The starting design was a 114-residue nanobody set against Prp, a ribosomal processing cysteine protease from Mageeibacillus indolicus. All structures and binding changes here were predicted by computation, and none was observed experimentally.

Target sequence: MITVTFHSLAAESQLNGFSLVGHAGYAKPGQPDIVCAALTALSTGTIGTLQDILQVPIAYEVEDGNIACMVRTDGLDAGKLHDVDLILRSLQLAVQQIELSYGDEYVKIN

Starting nanobody: QVQLVESGGGLVQAGGSLRLSCAASGSDLSEFLHGWYRQAPGKQRELVAAIFISDFADYADSVKGRFTLSRDNAKNTVYLQMNSLKPEDTAVYYCNVAYQKDYWGQGTQVTVSS

Computed backbone of the complex, before any changes:
Amino acid sequence: MITVTFHSLAAESQLNGFSLVGHAGYAKPGQPDIVCAALTALSTGTIGTLQDILQVPIAYEVEDGNIACMVRTDGLDAGKLHDVDLILRSLQLAVQQIELSYGDEYVKIN
Amino acid sequence: QVQLVESGGGLVQAGGSLRLSCAASGSDLSEFLHGWYRQAPGKQRELVAAIFISDFADYADSVKGRFTLSRDNAKNTVYLQMNSLKPEDTAVYYCNVAYQKDYWGQGTQVTVSS
């Protein structure tokens, strides 16, 4: 199972990061796991959008069973903070669709 | 129930040091991303430092080189060592962990006088 968590600046506030921990366990041994592949593509694509398109400062890890990204929010104006929140909520919606499609035994969003 | 308790805040003169602690209870949080945030009066809360599962720590530019984030997994505790403090570091400091949801401490006041 992959546990997906979104970080916020404060309770009920703008999102500033995400974490994916674990493995889906959907595939048979020796076969590609399409659930893991989908979440990796979505999460690394989001990292690329934040870094290369929006060009905000980030820190991230991409390792087996551990993908996490945090946006450095000091010095960002309200427009940049808004755009970060929108990008991360788009990822959140996409993960929710994967959870609905495959079940929460493989992907659980918090 | 997961609970986070910050401690170590206080009043200090500029150039001084403080060490903040964030003790977690109710679950083992040693393998989760932890963050320290701060909020000055009239300002938005901002990320100060984050420590990743690998123990990689990242810092806001305004505190890099002065603040050090570390983790003691045996005590389920994260520390923020704050050196060379400046009046602009005055804020309420909050610890955060993203476990099954976002968990926040109550906050600890840091006041740096000139």

Numbering runs sequentially along each chain, without an antibody scheme. The nanobody lay across the target's strands and neighboring loops. In CDR2, Phe52 covered the target's Ala59, Tyr60, Glu61, Ala68 and Met70, while Ser54 hydrogen-bonded to the target's Glu61. The binder's Leu33 and Leu47 also leaned on that methionine, and its Asp58 and Asp61 formed salt bridges with the target's Arg72. CDR3 ran along the target's Thr5, His7 and Ser8, and framework residues met the target's Leu9 and Ala10. Mutations were made only in the nanobody, each time in the current lead, which at first was this design.

The first mutant changed serine 54 to asparagine, and it was predicted to be very damaging. Serine's hydroxyl had bonded to the target's Glu61. Asparagine can donate hydrogen bonds too, but no reliable pose emerged, so its larger amide may not have fitted.

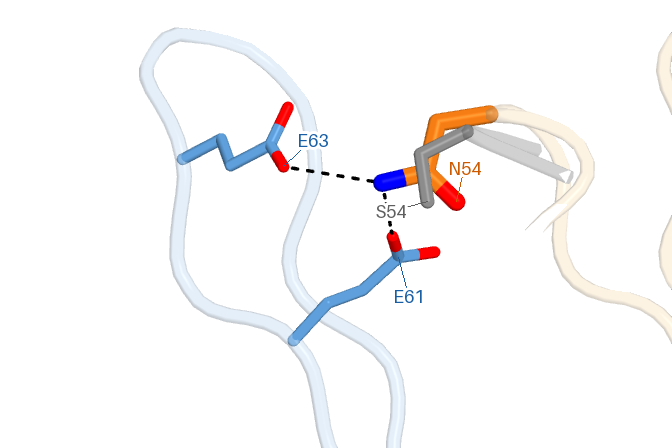
Serine 54 to asparagine near the target's Glu61 and Glu63, with the old side chain gray, the new one orange and target residues blue. Throughout, dashed lines are the polar contacts of just the one model drawn; only those that persist from model to model count as bonds in the text.

Serine 54 to histidine, together with aspartate 102 to tyrosine, came out far behind in the prediction. Rings replaced two short side chains that had hydrogen-bonded to the target's Glu61 and Ser8, respectively. The complex could not be placed with confidence, and either change might have been responsible.

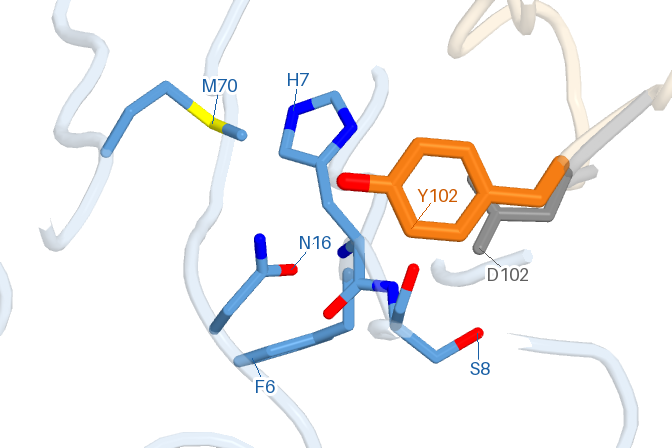
Aspartate 102 to tyrosine, overlaid on the earlier pose, near the target's His7 and Ser8.

Lysine 101 to glycine was favored by the calculation and became the current lead. Lysine had only grazed the target's Asn110, and glycine grazed that residue and the target's Thr5. Elsewhere, two backbone hydrogen bonds and a packing contact disappeared, so the contacts did not explain the gain. Glycine's flexibility may have let CDR3 settle more comfortably.

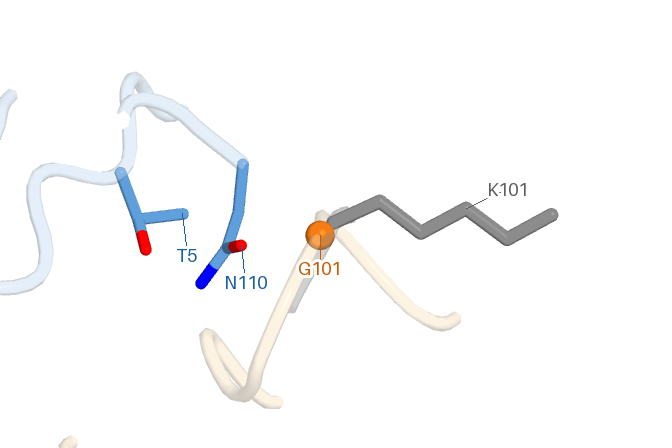
Lysine 101 to glycine beside the target's Thr5 and Asn110.

Next came aspartate 58 to arginine with aspartate 102 to tyrosine, a much poorer predicted binder than the current lead. No dependable pose was found. Asp58 had paired with the target's Arg72, so reversing its charge plausibly turned attraction into repulsion, although the tyrosine could also have contributed.

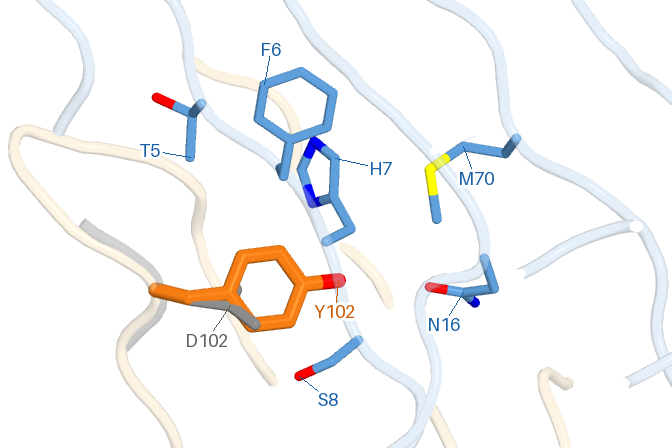
Aspartate 102 to tyrosine, superimposed on the earlier pose, by the target's Phe6, His7 and Ser8.

Leucine 33 to arginine and alanine 98 to serine together scored far below the current lead. The leucine had rested on the target's Met70 and the alanine on its Thr5. Making both nonpolar contacts polar probably suited this surface badly, but the pose was too uncertain to tell.

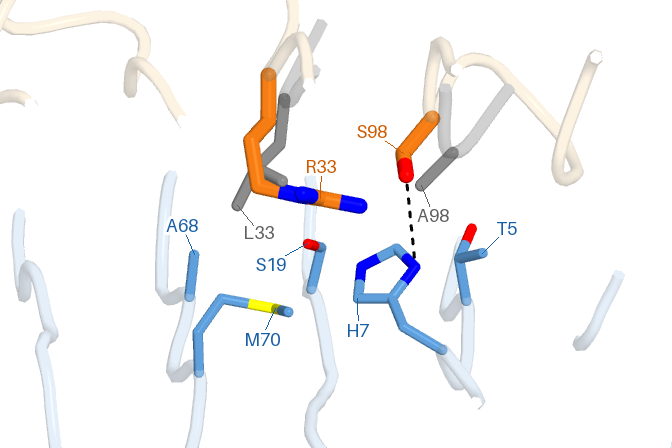
Leucine 33 to arginine and alanine 98 to serine near the target's Thr5, His7 and Met70.

The calculation strongly disfavored phenylalanine 56 to asparagine combined with tyrosine 59 to glutamine. Asn56 gained a hydrogen bond to the target's Glu61, which the phenylalanine had only brushed, and binder position 59 stayed marginal to the target's Arg72. The contacts offered no explanation, though the lost rings may have supported CDR2 itself.

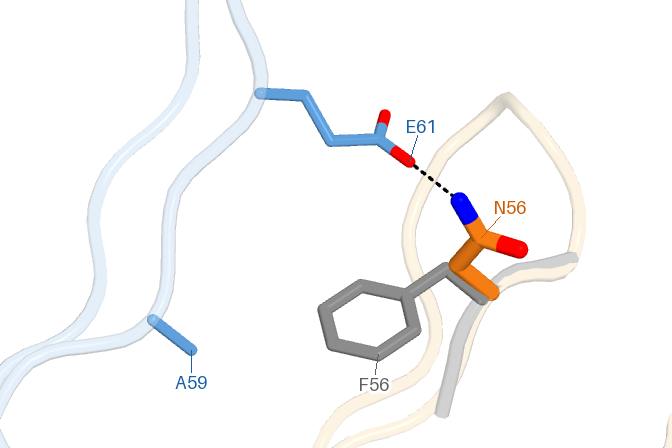
Phenylalanine 56 to asparagine beside the target's Ala59 and Glu61.

Phenylalanine 32 to serine with isoleucine 53 to arginine was predicted to be advantageous, and both joined Gly101 in the current lead. Binder position 32 had no lasting target contact before or after. Arg53 lay against the target's Val21 and Asn66 as isoleucine had, since arginine's long stem can also pack. The binder's Leu47 regained a backbone bond to the target's Thr73, and its Ala60 again met the target's Asp74. Neither mutation could be credited alone.

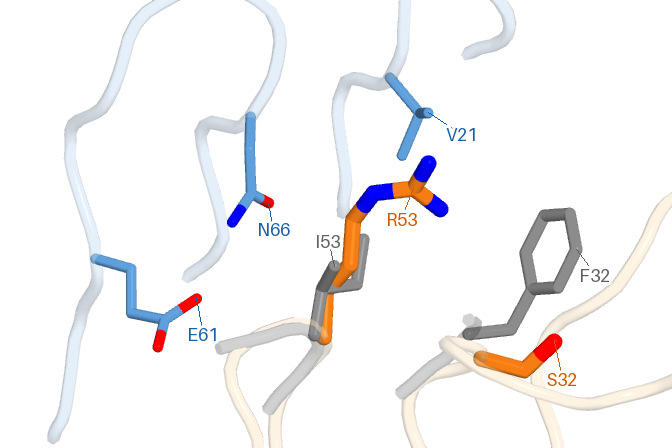
Isoleucine 53 to arginine and phenylalanine 32 to serine, with the target's Val21, Glu61 and Asn66.

Leucine 33 to valine plus glycine 101 to arginine came out behind in the prediction. Valine kept the contact with the target's Met70 and added its His7, while arginine merely skimmed its Asn110. The binder's Glu46 also moved near the target's Asp74, a pairing of like charges that may have cost something.

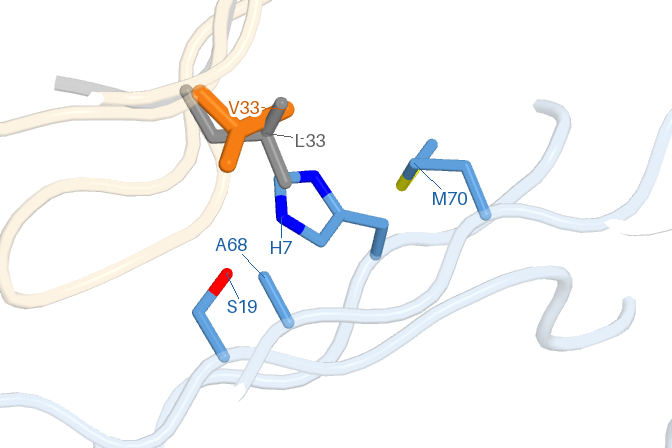
Leucine 33 to valine near the target's His7 and Met70.

Changing phenylalanine 52 to tyrosine and aspartate 58 to arginine was predicted to do severe damage. The first added a hydroxyl to a ring seated on a largely nonpolar patch, and the second again removed a salt bridge partner of the target's Arg72. With no trustworthy pose, their effects could not be separated.

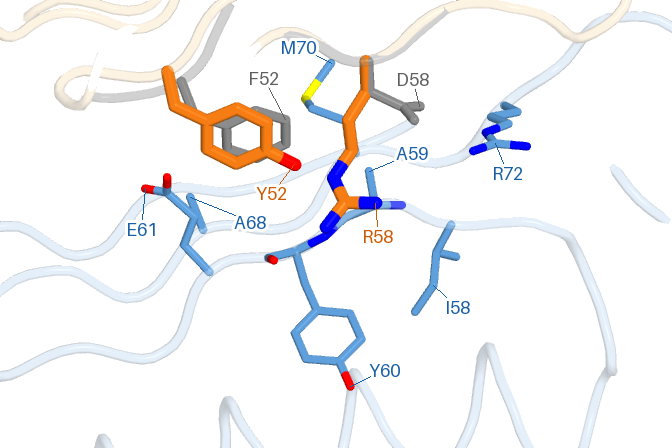
Phenylalanine 52 to tyrosine and aspartate 58 to arginine, laid onto the earlier pose, near the target's Ala59, Met70 and Arg72.

Arginine 53 to lysine with aspartate 102 to histidine scored well below the current lead. Lysine kept the charge and still touched the target's Asn66, but lost its Val21. Histidine gave up the bonds to the target's Ser8 in exchange for packing and a backbone bond at its Phe6, apparently a poor trade overall.

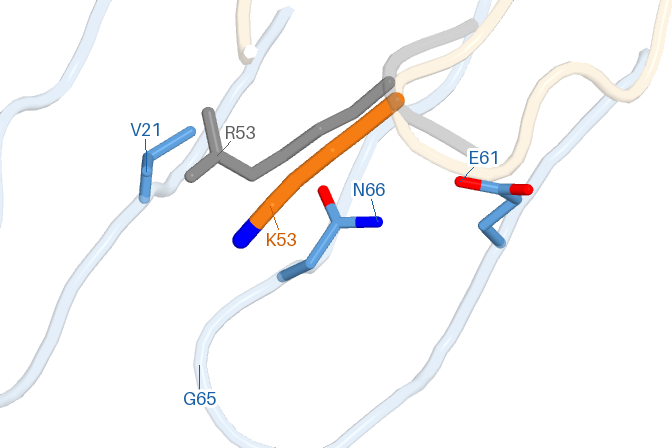
Arginine 53 to lysine by the target's Val21, Glu61 and Asn66.

Tyrosine 99 to leucine and glycine 101 to aspartate made a poorer predicted binder. Leu99 gained a backbone bond to the target's Thr5, and Arg53 gained one to the target's Glu61, while Asp101 made no steady contact. Losing glycine's freedom may have outweighed the new bonds.

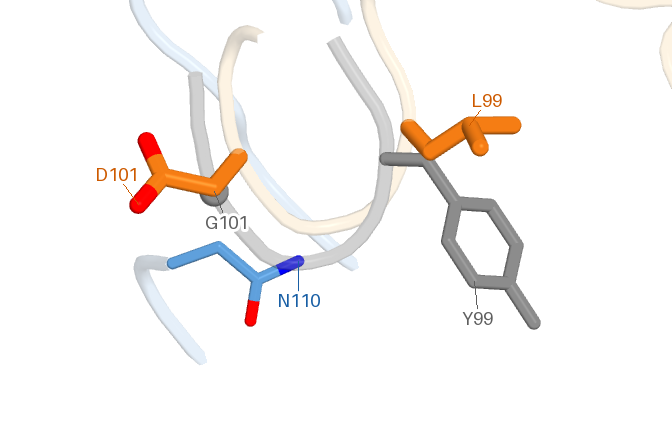
Tyrosine 99 to leucine and glycine 101 to aspartate, with the target's Asn110.

Aspartate 58 to glutamate, paired with glycine 101 to methionine, fell far behind in the prediction. Glutamate preserved the salt bridge to the target's Arg72, and methionine hardly met the target. The binder's Arg53 slipped off the target's Val21, but new hydrogen bonds appeared elsewhere, leaving so large a drop unexplained.

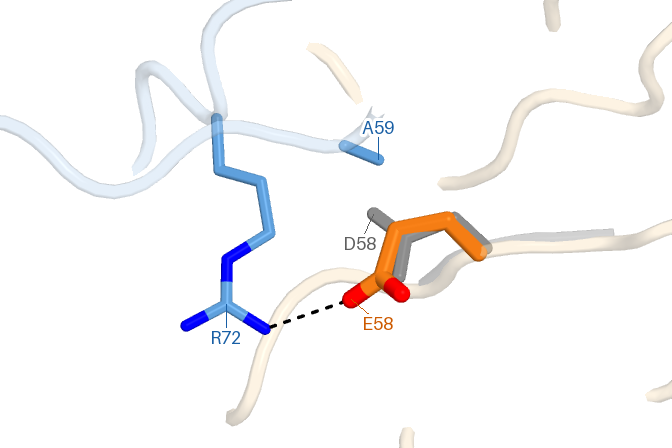
Aspartate 58 to glutamate beside the target's Ala59 and Arg72.

Tyrosine 99 to phenylalanine with glycine 101 to leucine was heavily disfavored by the calculation. Phe99 made only glancing contact, while Leu101 pressed on the target's Phe6 and His7. The binder's Asp102 lost its bond to the backbone of the target's Ser8, suggesting that the added bulk had displaced the loop.

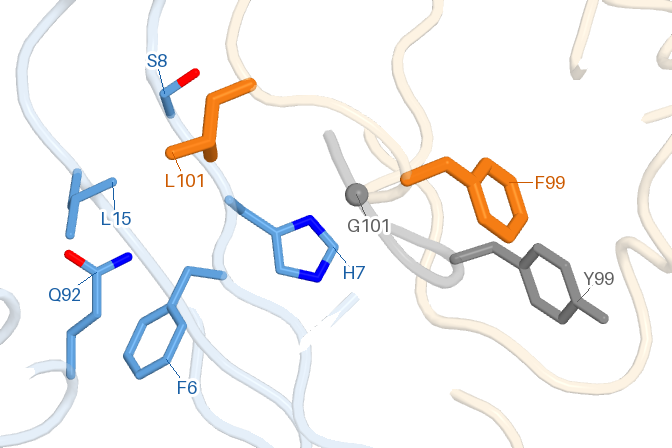
Glycine 101 to leucine and tyrosine 99 to phenylalanine, with the old binder laid onto the new pose, near the target's Phe6, His7 and Ser8.

Serine 54 to arginine, on its own, gave a far poorer predicted binder. Arginine packed against the target's Glu61, made a backbone bond to it and formed a salt bridge with its Glu63. However, the framework lost its contacts with the target's Thr73 and Asp74, and the binder's Glu46 approached that like-charged aspartate. As with asparagine and histidine, a larger residue here seemed to disturb the overall fit.

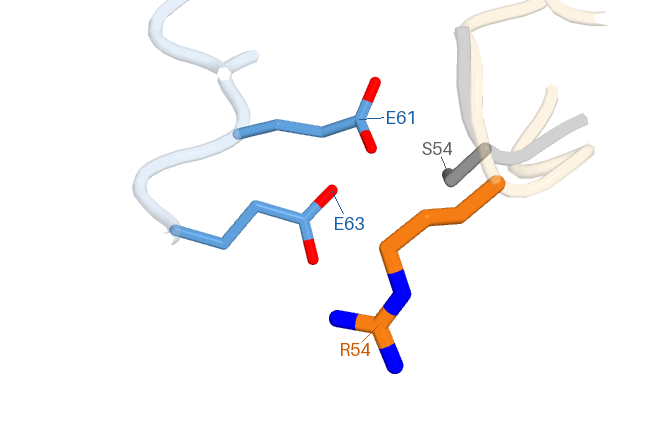
Serine 54 to arginine near the target's Glu61 and Glu63.

Glycine 101 to tyrosine and aspartate 102 to serine scored below the current lead. Neither new residue held a steady contact. Serine was presumably too short to keep aspartate's bonds to the target's Ser8, and the tyrosine supplied nothing in return.

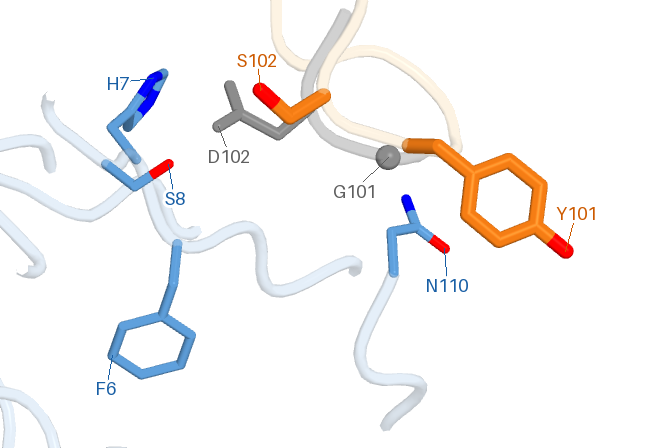
Aspartate 102 to serine and glycine 101 to tyrosine near the target's His7, Ser8 and Asn110.

Alanine 98 to isoleucine with aspartate 102 to glutamine came out ahead in the prediction, and the pair entered the current lead. Isoleucine offered more nonpolar surface to the target's Thr5 and His7, which alanine had already touched. Glutamine kept both bonds to the target's Ser8 and also lay against its His7. Backbone bonds formed from Gly101 to the target's Thr5 and from Arg53 to the target's Glu61, although the framework let go of the target's Thr73 and Asp74. Together, the mutations probably seated CDR3 more snugly.

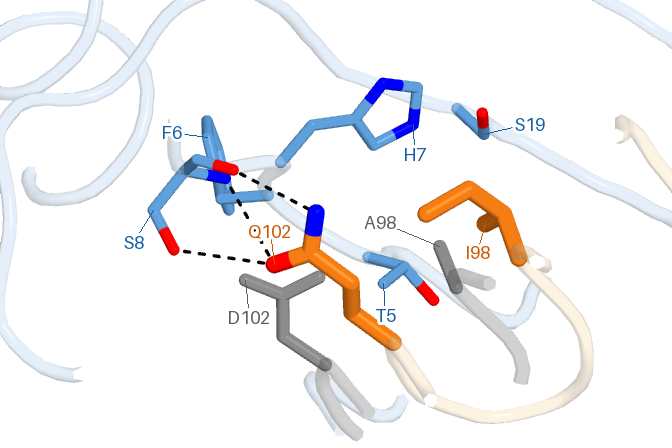
Aspartate 102 to glutamine and alanine 98 to isoleucine along the target's Thr5, His7 and Ser8.

Isoleucine 98 to threonine plus glutamine 102 to threonine was disfavored by the calculation. Thr98 kept its packing and added a hydrogen bond to the target's His7, but Thr102 no longer reached the target's Ser8. Gly101's backbone bond and some framework contacts also vanished, consistent with a looser grip.

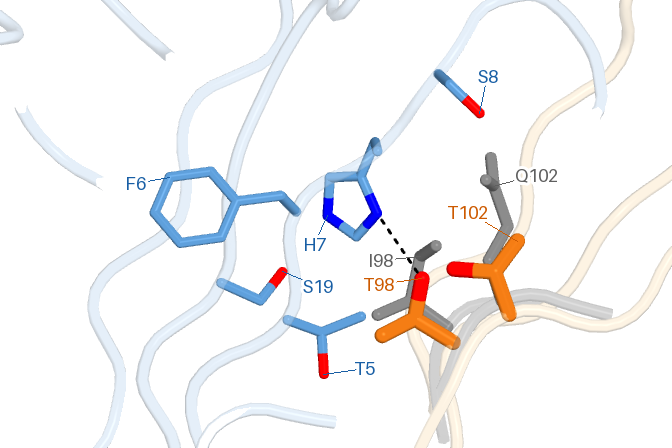
Isoleucine 98 and glutamine 102, each changed to threonine, along the target's Thr5, His7 and Ser8.

Tyrosine 59 to glutamine with glycine 101 to leucine was predicted to be damaging. Binder position 59 still scarcely reached the target's Arg72. Leu101 packed on the target's Asn110, and the backbone bond to the target's Thr5 passed from Gly101 to Gln100. That shift hinted at a rearranged loop, which new contacts with the target's Asp74 did not appear to offset.

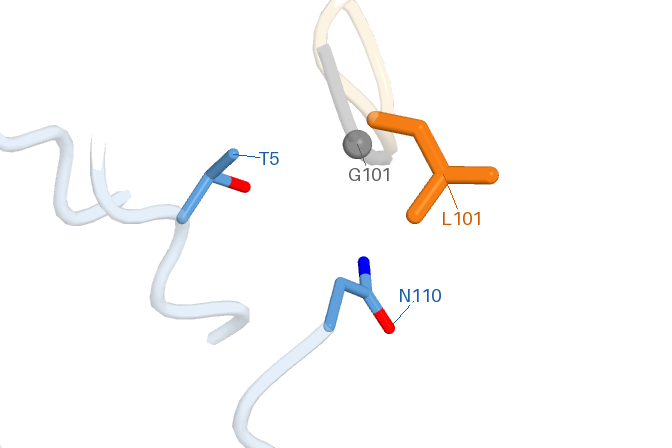
Glycine 101 to leucine beside the target's Thr5 and Asn110.

The best design therefore carried Ser32, Arg53, Ile98, Gly101 and Gln102. It was a far better predicted binder than the start, with a confidently modelled interface.

Final nanobody: QVQLVESGGGLVQAGGSLRLSCAASGSDLSESLHGWYRQAPGKQRELVAAIFRSDFADYADSVKGRFTLSRDNAKNTVYLQMNSLKPEDTAVYYCNVIYQGQYWGQGTQVTVSS

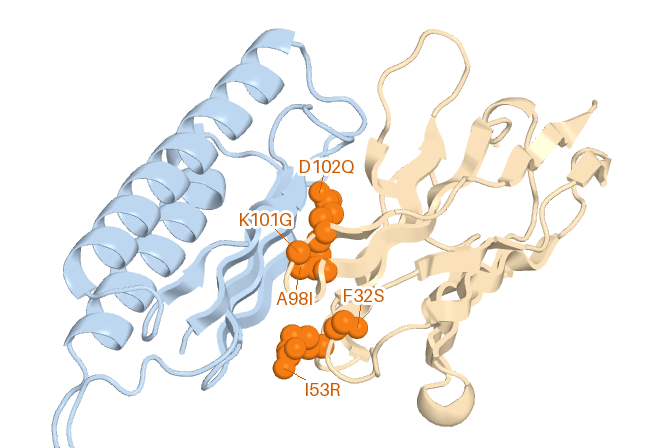
The whole final complex, with the target pale blue, the binder pale orange and side chains that differ from the start as orange spheres.

For this target, the predictions favored nonpolar cover over its Met70 patch, supplied by the binder's Phe52, Leu33 and Leu47, with framework packing on the target's Leu9 and Ala10. In CDR2, they favored a small serine at 54 facing the target's Glu61, an arginine at 53 reaching its Val21 and Asn66, and an aspartate at 58 opposite its Arg72. In CDR3, they favored a nonpolar residue at 98 against the target's Thr5 and His7, glycine at 101, and a side chain at 102, such as glutamine, that can bond to both the backbone and side chain of the target's Ser8.

The clearest things to avoid were enlarging binder position 54 and restoring a side chain at 101. Positive charge at 58, polar residues at 33 or 98, rings or very short side chains at 102, and removal of the rings at 56 and 59 also fared poorly in the predictions, though that evidence came only from paired mutations. An extra hydrogen bond or salt bridge was not enough by itself to improve predicted binding.